Client: The site mixes exposed phenylalanine, leucine and methionine with charged residues and polar loops. How does a minibinder cover the greasy parts without burying unpaired polar groups? The target is a LuxR family regulatory protein from Paludibacter, possibly just one domain.

Target: MLKDRKIAVITSHFLEGRGLCSLLTENFSGIGIRLLTSPVELSDSECNSCDLFLVSADLFVLHFEYLLPRKNKVVVFGNTFSAELQHSSLPFLNVNTSESDFVKQIDNLLNKSISQDNNDGLTVRETEVLTLVAKGLLNKEIADQLGISLHTVISHRKNIASKLGIKTVSGFTMYAAMNGLISLS

Starting binder: DDIREELDRLLEELDRAIDRFEAKHGHEGADDFELIYDVLAELAKKEDDPEVIINAAREVLRMLEAALRQ

This is the structural model for those sequences.
Amino acid sequence: MLKDRKIAVITSHFLEGRGLCSLLTENFSGIGIRLLTSPVELSDSECNSCDLFLVSADLFVLHFEYLLPRKNKVVVFGNTFSAELQHSSLPFLNVNTSESDFVKQIDNLLNKSISQDNNDGLTVRETEVLTLVAKGLLNKEIADQLGISLHTVISHRKNIASKLGIKTVSGFTMYAAMNGLISLS
Amino acid sequence: DDIREELDRLLEELDRAIDRFEAKHGHEGADDFELIYDVLAELAKKEDDPEVIINAAREVLRMLEAALRQ
Repeated sequence: MLKDRKIAVITSHFLEGRGLCSLLTENFSGIGIRLLTSPVELSDSECNSCDLFLVSADLFVLHFEYLLPRKNKVVVFGNTFSAELQHSSLPFLNVNTSESDFVKQIDNLLNKSISQDNNDGLTVRETEVLTLVAKGLLNKEIADQLGISLHTVISHRKNIASKLGIKTVSGFTMYAAMNGLISLS
Repeated sequence: DDIREELDRLLEELDRAIDRFEAKHGHEGADDFELIYDVLAELAKKEDDPEVIINAAREVLRMLEAALRQ
């Protein structure tokens, strides 16, 4: 059962902000979005209820005193980031990627609270998708259950297939059973 | 060019101030300032308007210098 998720999108660039809001609404059912130019526009209650602060790099720096105490919820987006930043305590998202890859990264971040204890480098969300495929759910059913778009499910499955070298549903089912994600009766 | 040189100088000064902060106050707060430094340095490589980055760097430096006087 998915809860309604809330994202604060913080950017000074109008088109970027509108584009992000549209993309998120199209790909995450029931998502609440606040589009802001400054994080201080949020009340304390709104701030506490947010699952993610999606912040442009320039505004992250400008509002660092507000954002640093809340850094466990902060994701910084922008152009290509150096490898040093990619190893930092904060996630950095590159906007120069495909729409589906960007949405997949957001989905992974919204669900990262569970330990990434997978056998082959699958994210928490990828493991959930694999498990539902192995249980026989159709892509549309998976999308409905996880509150994501059909395209996002397909993107996760392509990434799972690439990571595991498996191309078939029966292969996914066997993998899931061997790794204890499902039970074969 | 002169603006780029000022930005580079501010970033070097900021890096030194972070080292002094760490020596005096320990790692916890210094890690946060190091993160800010890394983002500033990345923006400095690609930002068309470095004045915003310079202003942010000066503000961070003022805060570090105030903390060092404590």

Consultant: The structures and binding outcomes here all come from computation, with nothing measured. Binder helix 2 lays L35, I36 and V39 across a patch that includes target F60, V61, F64 and F92, with helix 3 alongside. Each mutant is compared with the parent sequence, the best design so far.

Client: Binder M63, on helix 3, touches target F64 and E65. Is M63Y expected to increase affinity?

Consultant: Yes, an increase is expected. Y63 has the same partners, and binder F33 now also reaches target F64. A ring probably covers that exposed phenylalanine better than flexible methionine does. M63Y enters the parent sequence.

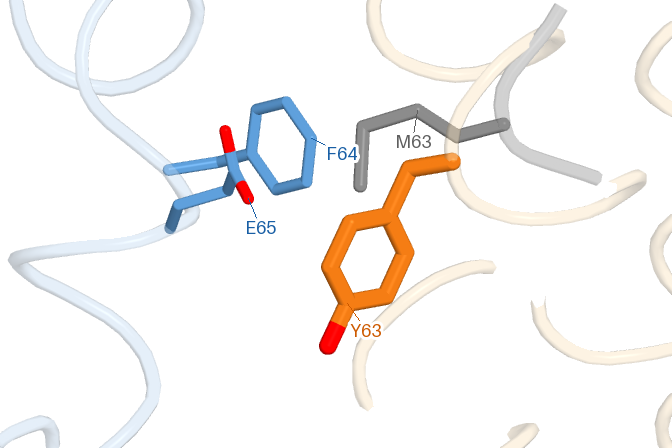
M63Y beside target F64 and E65, with the old side chain gray, the new one orange and target residues blue. Here and below, any dashes link polar atoms that lie close in one sampled model; the text goes by what most predictions agree on, which may be fewer bonds.

Client: Binder D32 touches target L68 and forms a salt bridge with K71, while binder L40 meets target V61 and Y63 meets F64 and E65. How would you classify D32T+L40M+Y63L?

Consultant: Strongly detrimental, by prediction. No reliable bound arrangement emerges. Losing the salt bridge or the ring could be responsible, but the swaps can't be separated.

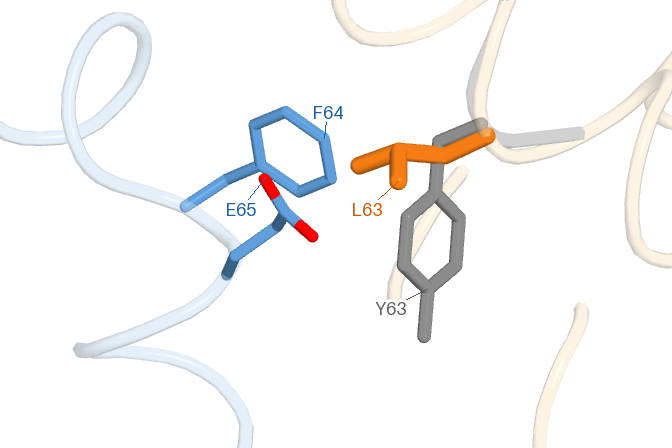
Y63L overlaid on the parent pose, with target F64 and E65.

Client: How would binding shift with D32S+F33T, which replaces that same aspartate and the helix 2 ring against target F64?

Consultant: It is predicted to weaken greatly, again without a trustworthy pose. Small hydroxyl side chains probably can't replace the charge pairing, the nonpolar cover, or both.

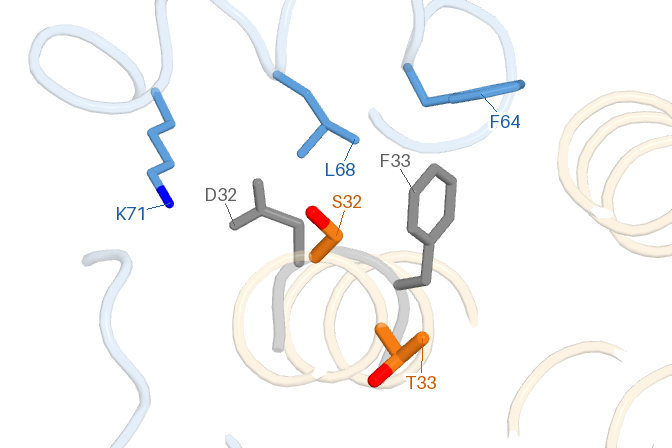
D32S+F33T overlaid on the parent pose, with target F64, L68 and K71.

Client: Binder H25 on helix 1, A66 on helix 3 and terminal Q70 make no lasting target contact. Does H25Y+A66K+Q70L render the binder less effective?

Consultant: No, it is modelled as more effective. Y25 meets target S170, G171 and M174, K66 touches target L184 and hydrogen-bonds to its backbone, and L70 reaches target T173. Spreading onto this second patch probably explains the gain, though no single swap can be credited. All three are kept.

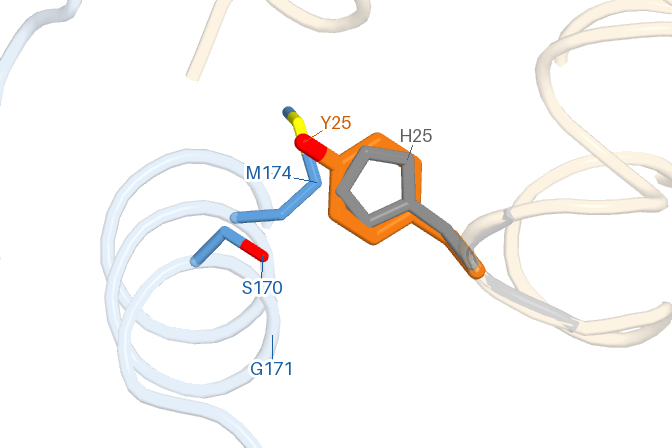
H25Y near target S170, G171 and M174, with the old binder overlaid on the new pose.

Client: Binder L43, on helix 2, rests against target A57 and D58. Is binding preserved in the L43M mutant?

Consultant: Yes, essentially preserved in the prediction. M43 keeps target D58 but loses A57, so the exact shape seems to matter little. The parent sequence keeps leucine.

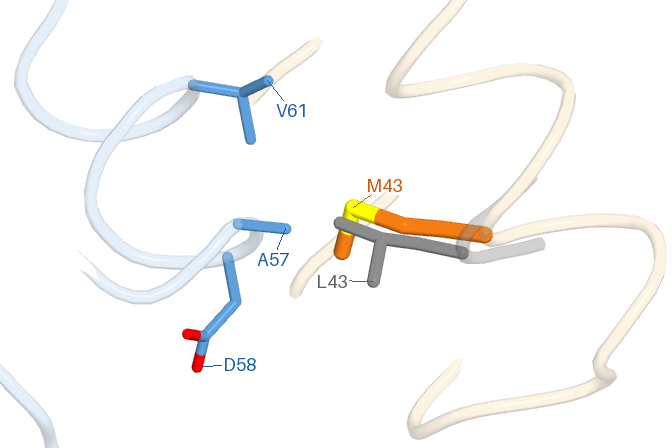
L43M with target A57, D58 and V61.

Client: Binder Y63 now touches target M174 and L184 as well as F64 and E65. What verdict would you give L43E+Y63L+L70M, which also changes the leucines beside target A57, D58 and T173?

Consultant: Very unfavourable; predicted binding falls far, and the binder can't be placed with confidence. Glutamate may repel target D58, and the ring at binder position 63 is gone again, but neither cause is isolated.

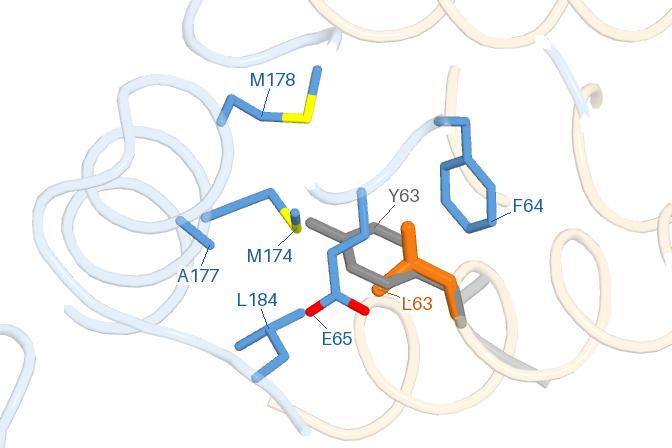
Y63L overlaid on the parent pose, with target F64, E65, M174 and L184.

Client: Binder L35 sits against target S88, L90 and F92. Should L35F+Y63R, also replacing the tyrosine spanning both patches, increase affinity?

Consultant: No; a large decrease is expected. F35 gains target F60, V76 and L85. R63 retains target F64 and E65 but loses M174 and L184. Arginine plausibly suits these greasy surroundings poorly, despite the nearby glutamate.

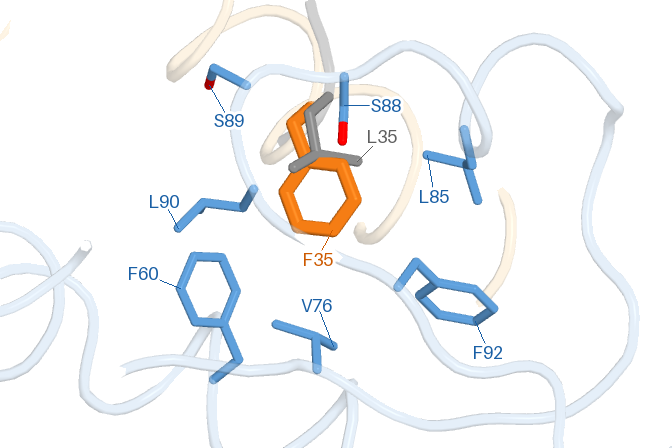
L35F among target F60, V76, L85, L90 and F92.

Client: Binder F33 touches target F64, L68 and M178. Paired with that same replacement of L35, is F33L+L35F enhancing, neutral or detrimental?

Consultant: Neutral, as computed. F35 again reaches target F60, V76 and L85, while L33 has no steady partner and binder E42 loses its hydrogen bonds to target S82. Gains and losses may cancel. Neither swap is adopted here.

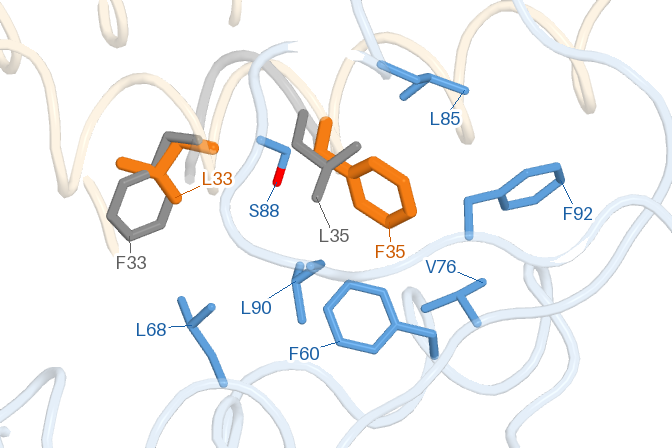
F33L+L35F with target F60, L68, V76, L85 and L90.

Client: Binder E42, on helix 2, hydrogen-bonds to the backbone and side chain of target S82 and touches L85. How would binding shift with E42D?

Consultant: It would probably not shift, by prediction. D42 keeps the backbone bond and the L85 contact, suggesting the side-chain bond is dispensable. E42 stays.

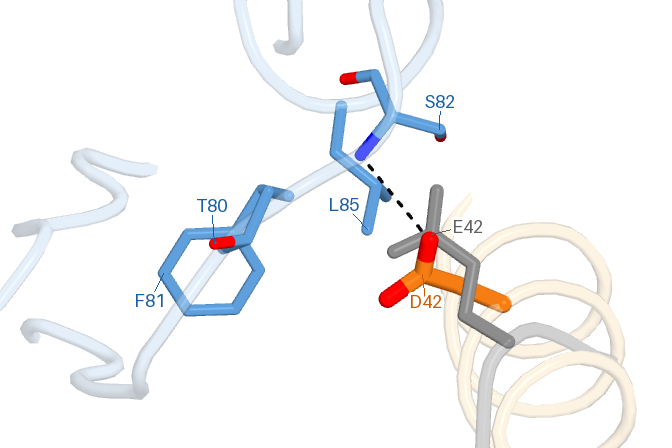
E42D beside target T80, F81, S82 and L85.

Client: Binder V52, on helix 3, has no regular partner on the target. Does V52R make the binder less effective?

Consultant: No; it is predicted to be about equally effective. R52 forms a salt bridge with target D58, while binder E42 loses its bond to the target S82 backbone. An exposed ion pair may barely repay the cost of shedding water. Valine stays.

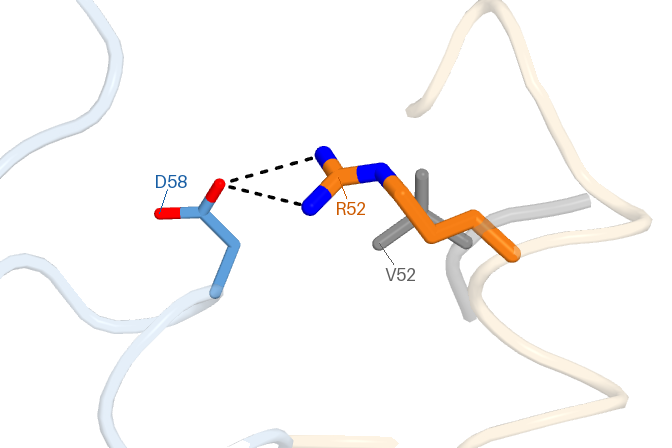
V52R with target D58.

Client: Binder F21, on helix 1, touches target M174, L35 meets target S88, L90 and F92, and E42 bonds to target S82. Is binding preserved in F21D+L35V+E42V?

Consultant: No, predicted binding is sharply reduced, and the pose moves. D21 leaves the target, V35 meets only target F60 and L90, and V42 touches target L85 with no hydrogen bond. Lost bulk and lost polar pairing may both contribute.

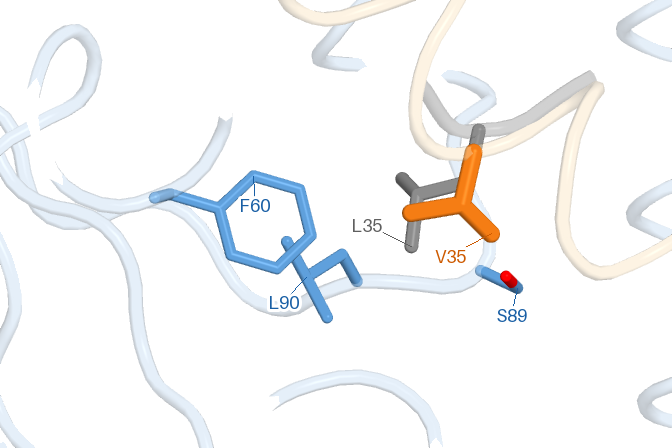
L35V near target F60, S89 and L90, with the old binder overlaid on the new pose.

Client: Binder A67, on helix 3, touches only target M174, and L35 still meets target S88, L90 and F92. What is your verdict on L35F+A67L?

Consultant: Favourable; predicted binding goes up. F35 keeps those partners and adds target F60, V76 and L85, while L67 adds target M178 and L184. Larger nonpolar side chains seem to fill the patches better, though each one's share is unknown. Both enter the parent sequence.

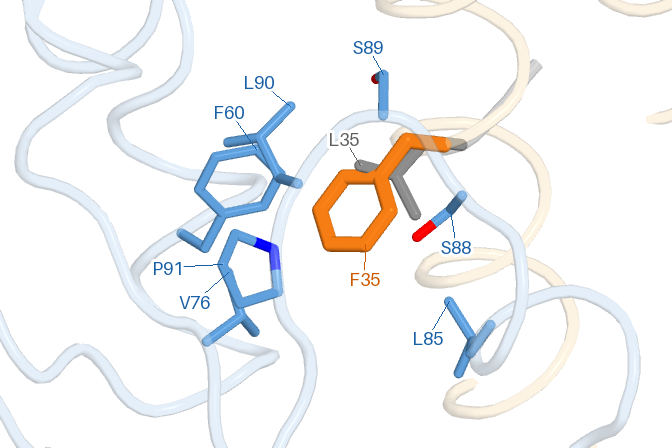
L35F among target F60, V76, L85, S88 and L90.

Client: Binder Y25 lies against target G171 and M174, and I36 against target F60, F64 and L68. Is Y25N+I36F expected to raise affinity?

Consultant: No; a decrease is expected. N25 keeps only target M174. F36 meets target V61 and F64 but leaves F60 and L68, and binder Y63 loses F64. The new ring may crowd its neighbours, and the smaller asparagine could also cost something.

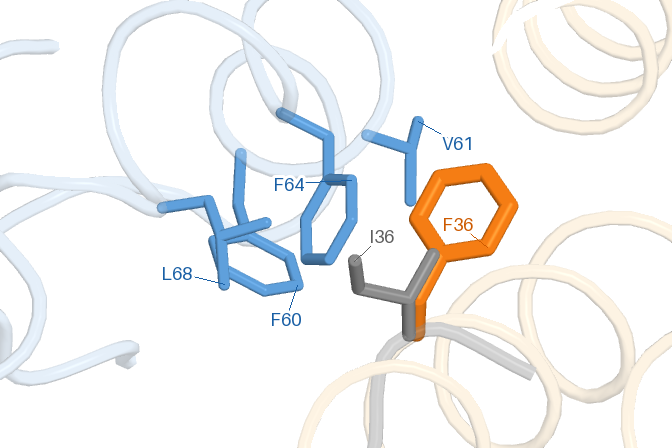
I36F with target F60, V61, F64 and L68.

Client: Binder G29, on helix 2, grazes target M178, and L67 touches target M174, M178 and L184. With Y25 again taken from beside target G171 and M174, how would you classify Y25M+G29T+L67V?

Consultant: Strongly detrimental in the model. None of the new side chains holds a target contact, and binder K66 loses target L184. The hold on the second patch seems to loosen, perhaps because valine is too short, threonine intrudes or the ring is missed.

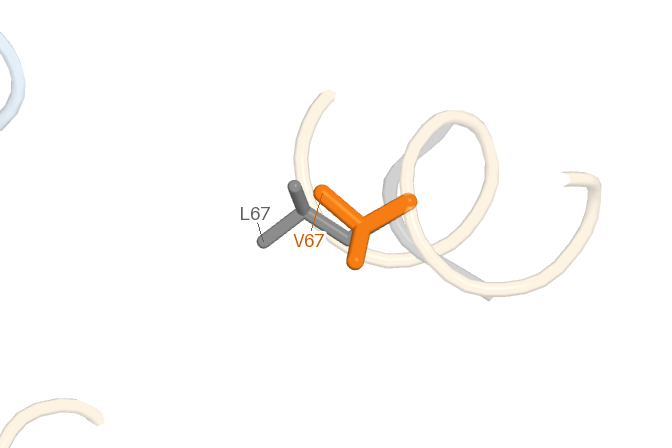
L67V, with the old binder overlaid on the new pose.

Client: Binder E59, on helix 3, only brushes target F64. How would binding shift with E59A?

Consultant: No real shift is predicted. A59 is just as marginal a contact, so the glutamate probably contributes little. Binder E42 loses a hydrogen bond to target T80 without evident cost. The swap isn't kept.

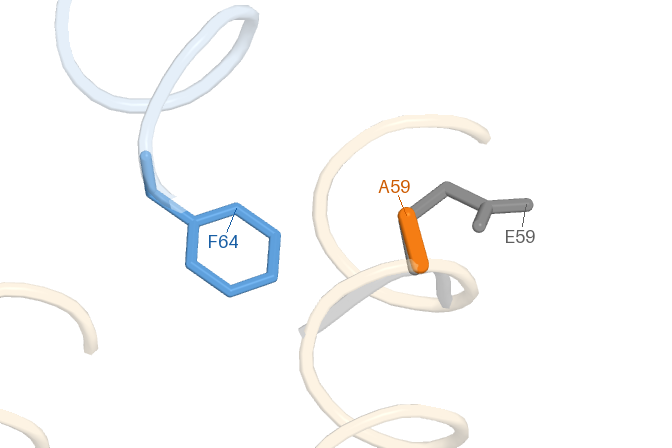
E59A beside target F64.

Client: In the current parent sequence, E42 has that bond to target T80 and touches S82. Does E42D leave this binder less effective?

Consultant: No; about equally effective, as computed. D42 keeps the T80 bond and touches target L85, while binder D32 loses a hydrogen bond to target S89. Either acid appears able to reach this loop. The parent sequence stands.

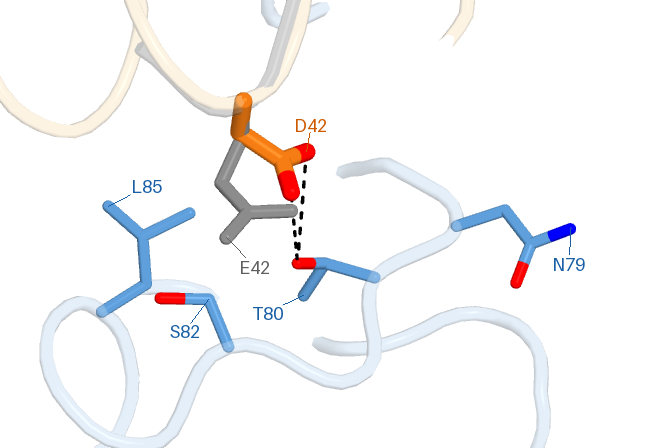
E42D with target N79, T80, S82 and L85.

Client: Which design comes out best overall?

Consultant: The one carrying H25Y+L35F+M63Y+A66K+A67L+Q70L. It is predicted to bind far better than the start, with a confidently modelled interface.

Final binder: DDIREELDRLLEELDRAIDRFEAKYGHEGADDFEFIYDVLAELAKKEDDPEVIINAAREVLRYLEKLLRL

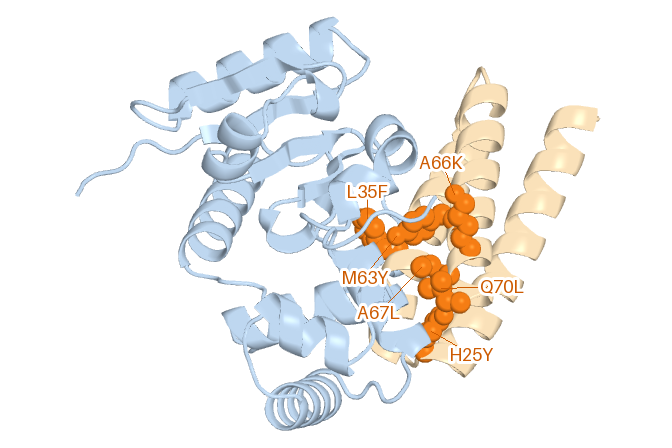
The final complex, with the target pale blue, the binder pale orange and side chains that differ from the start as orange spheres.

Client: So what does this target want from a binder?

Consultant: The predictions favor nonpolar cover over two neighbouring patches. On the first, binder F35 fits among target F60, V76, L85, L90 and F92, with aliphatic I36 and V39 nearby. Binder Y63, the only improvement isolated by a single swap, puts a ring against target F64. On the second, around target M174, M178 and L184, they favor aromatic F21 and Y25, leucines at 67 and 70, and K66 reaching the target backbone, though that evidence comes from combined swaps.

At the rim, they favor keeping binder D32 near target K71 and either acid at position 42. An added salt bridge from position 52 brings no predicted gain. The combinations to avoid are those that shrink the nonpolar anchors, strip the ring from 63, put charge at 21, 43 or 63, or place a ring at 36.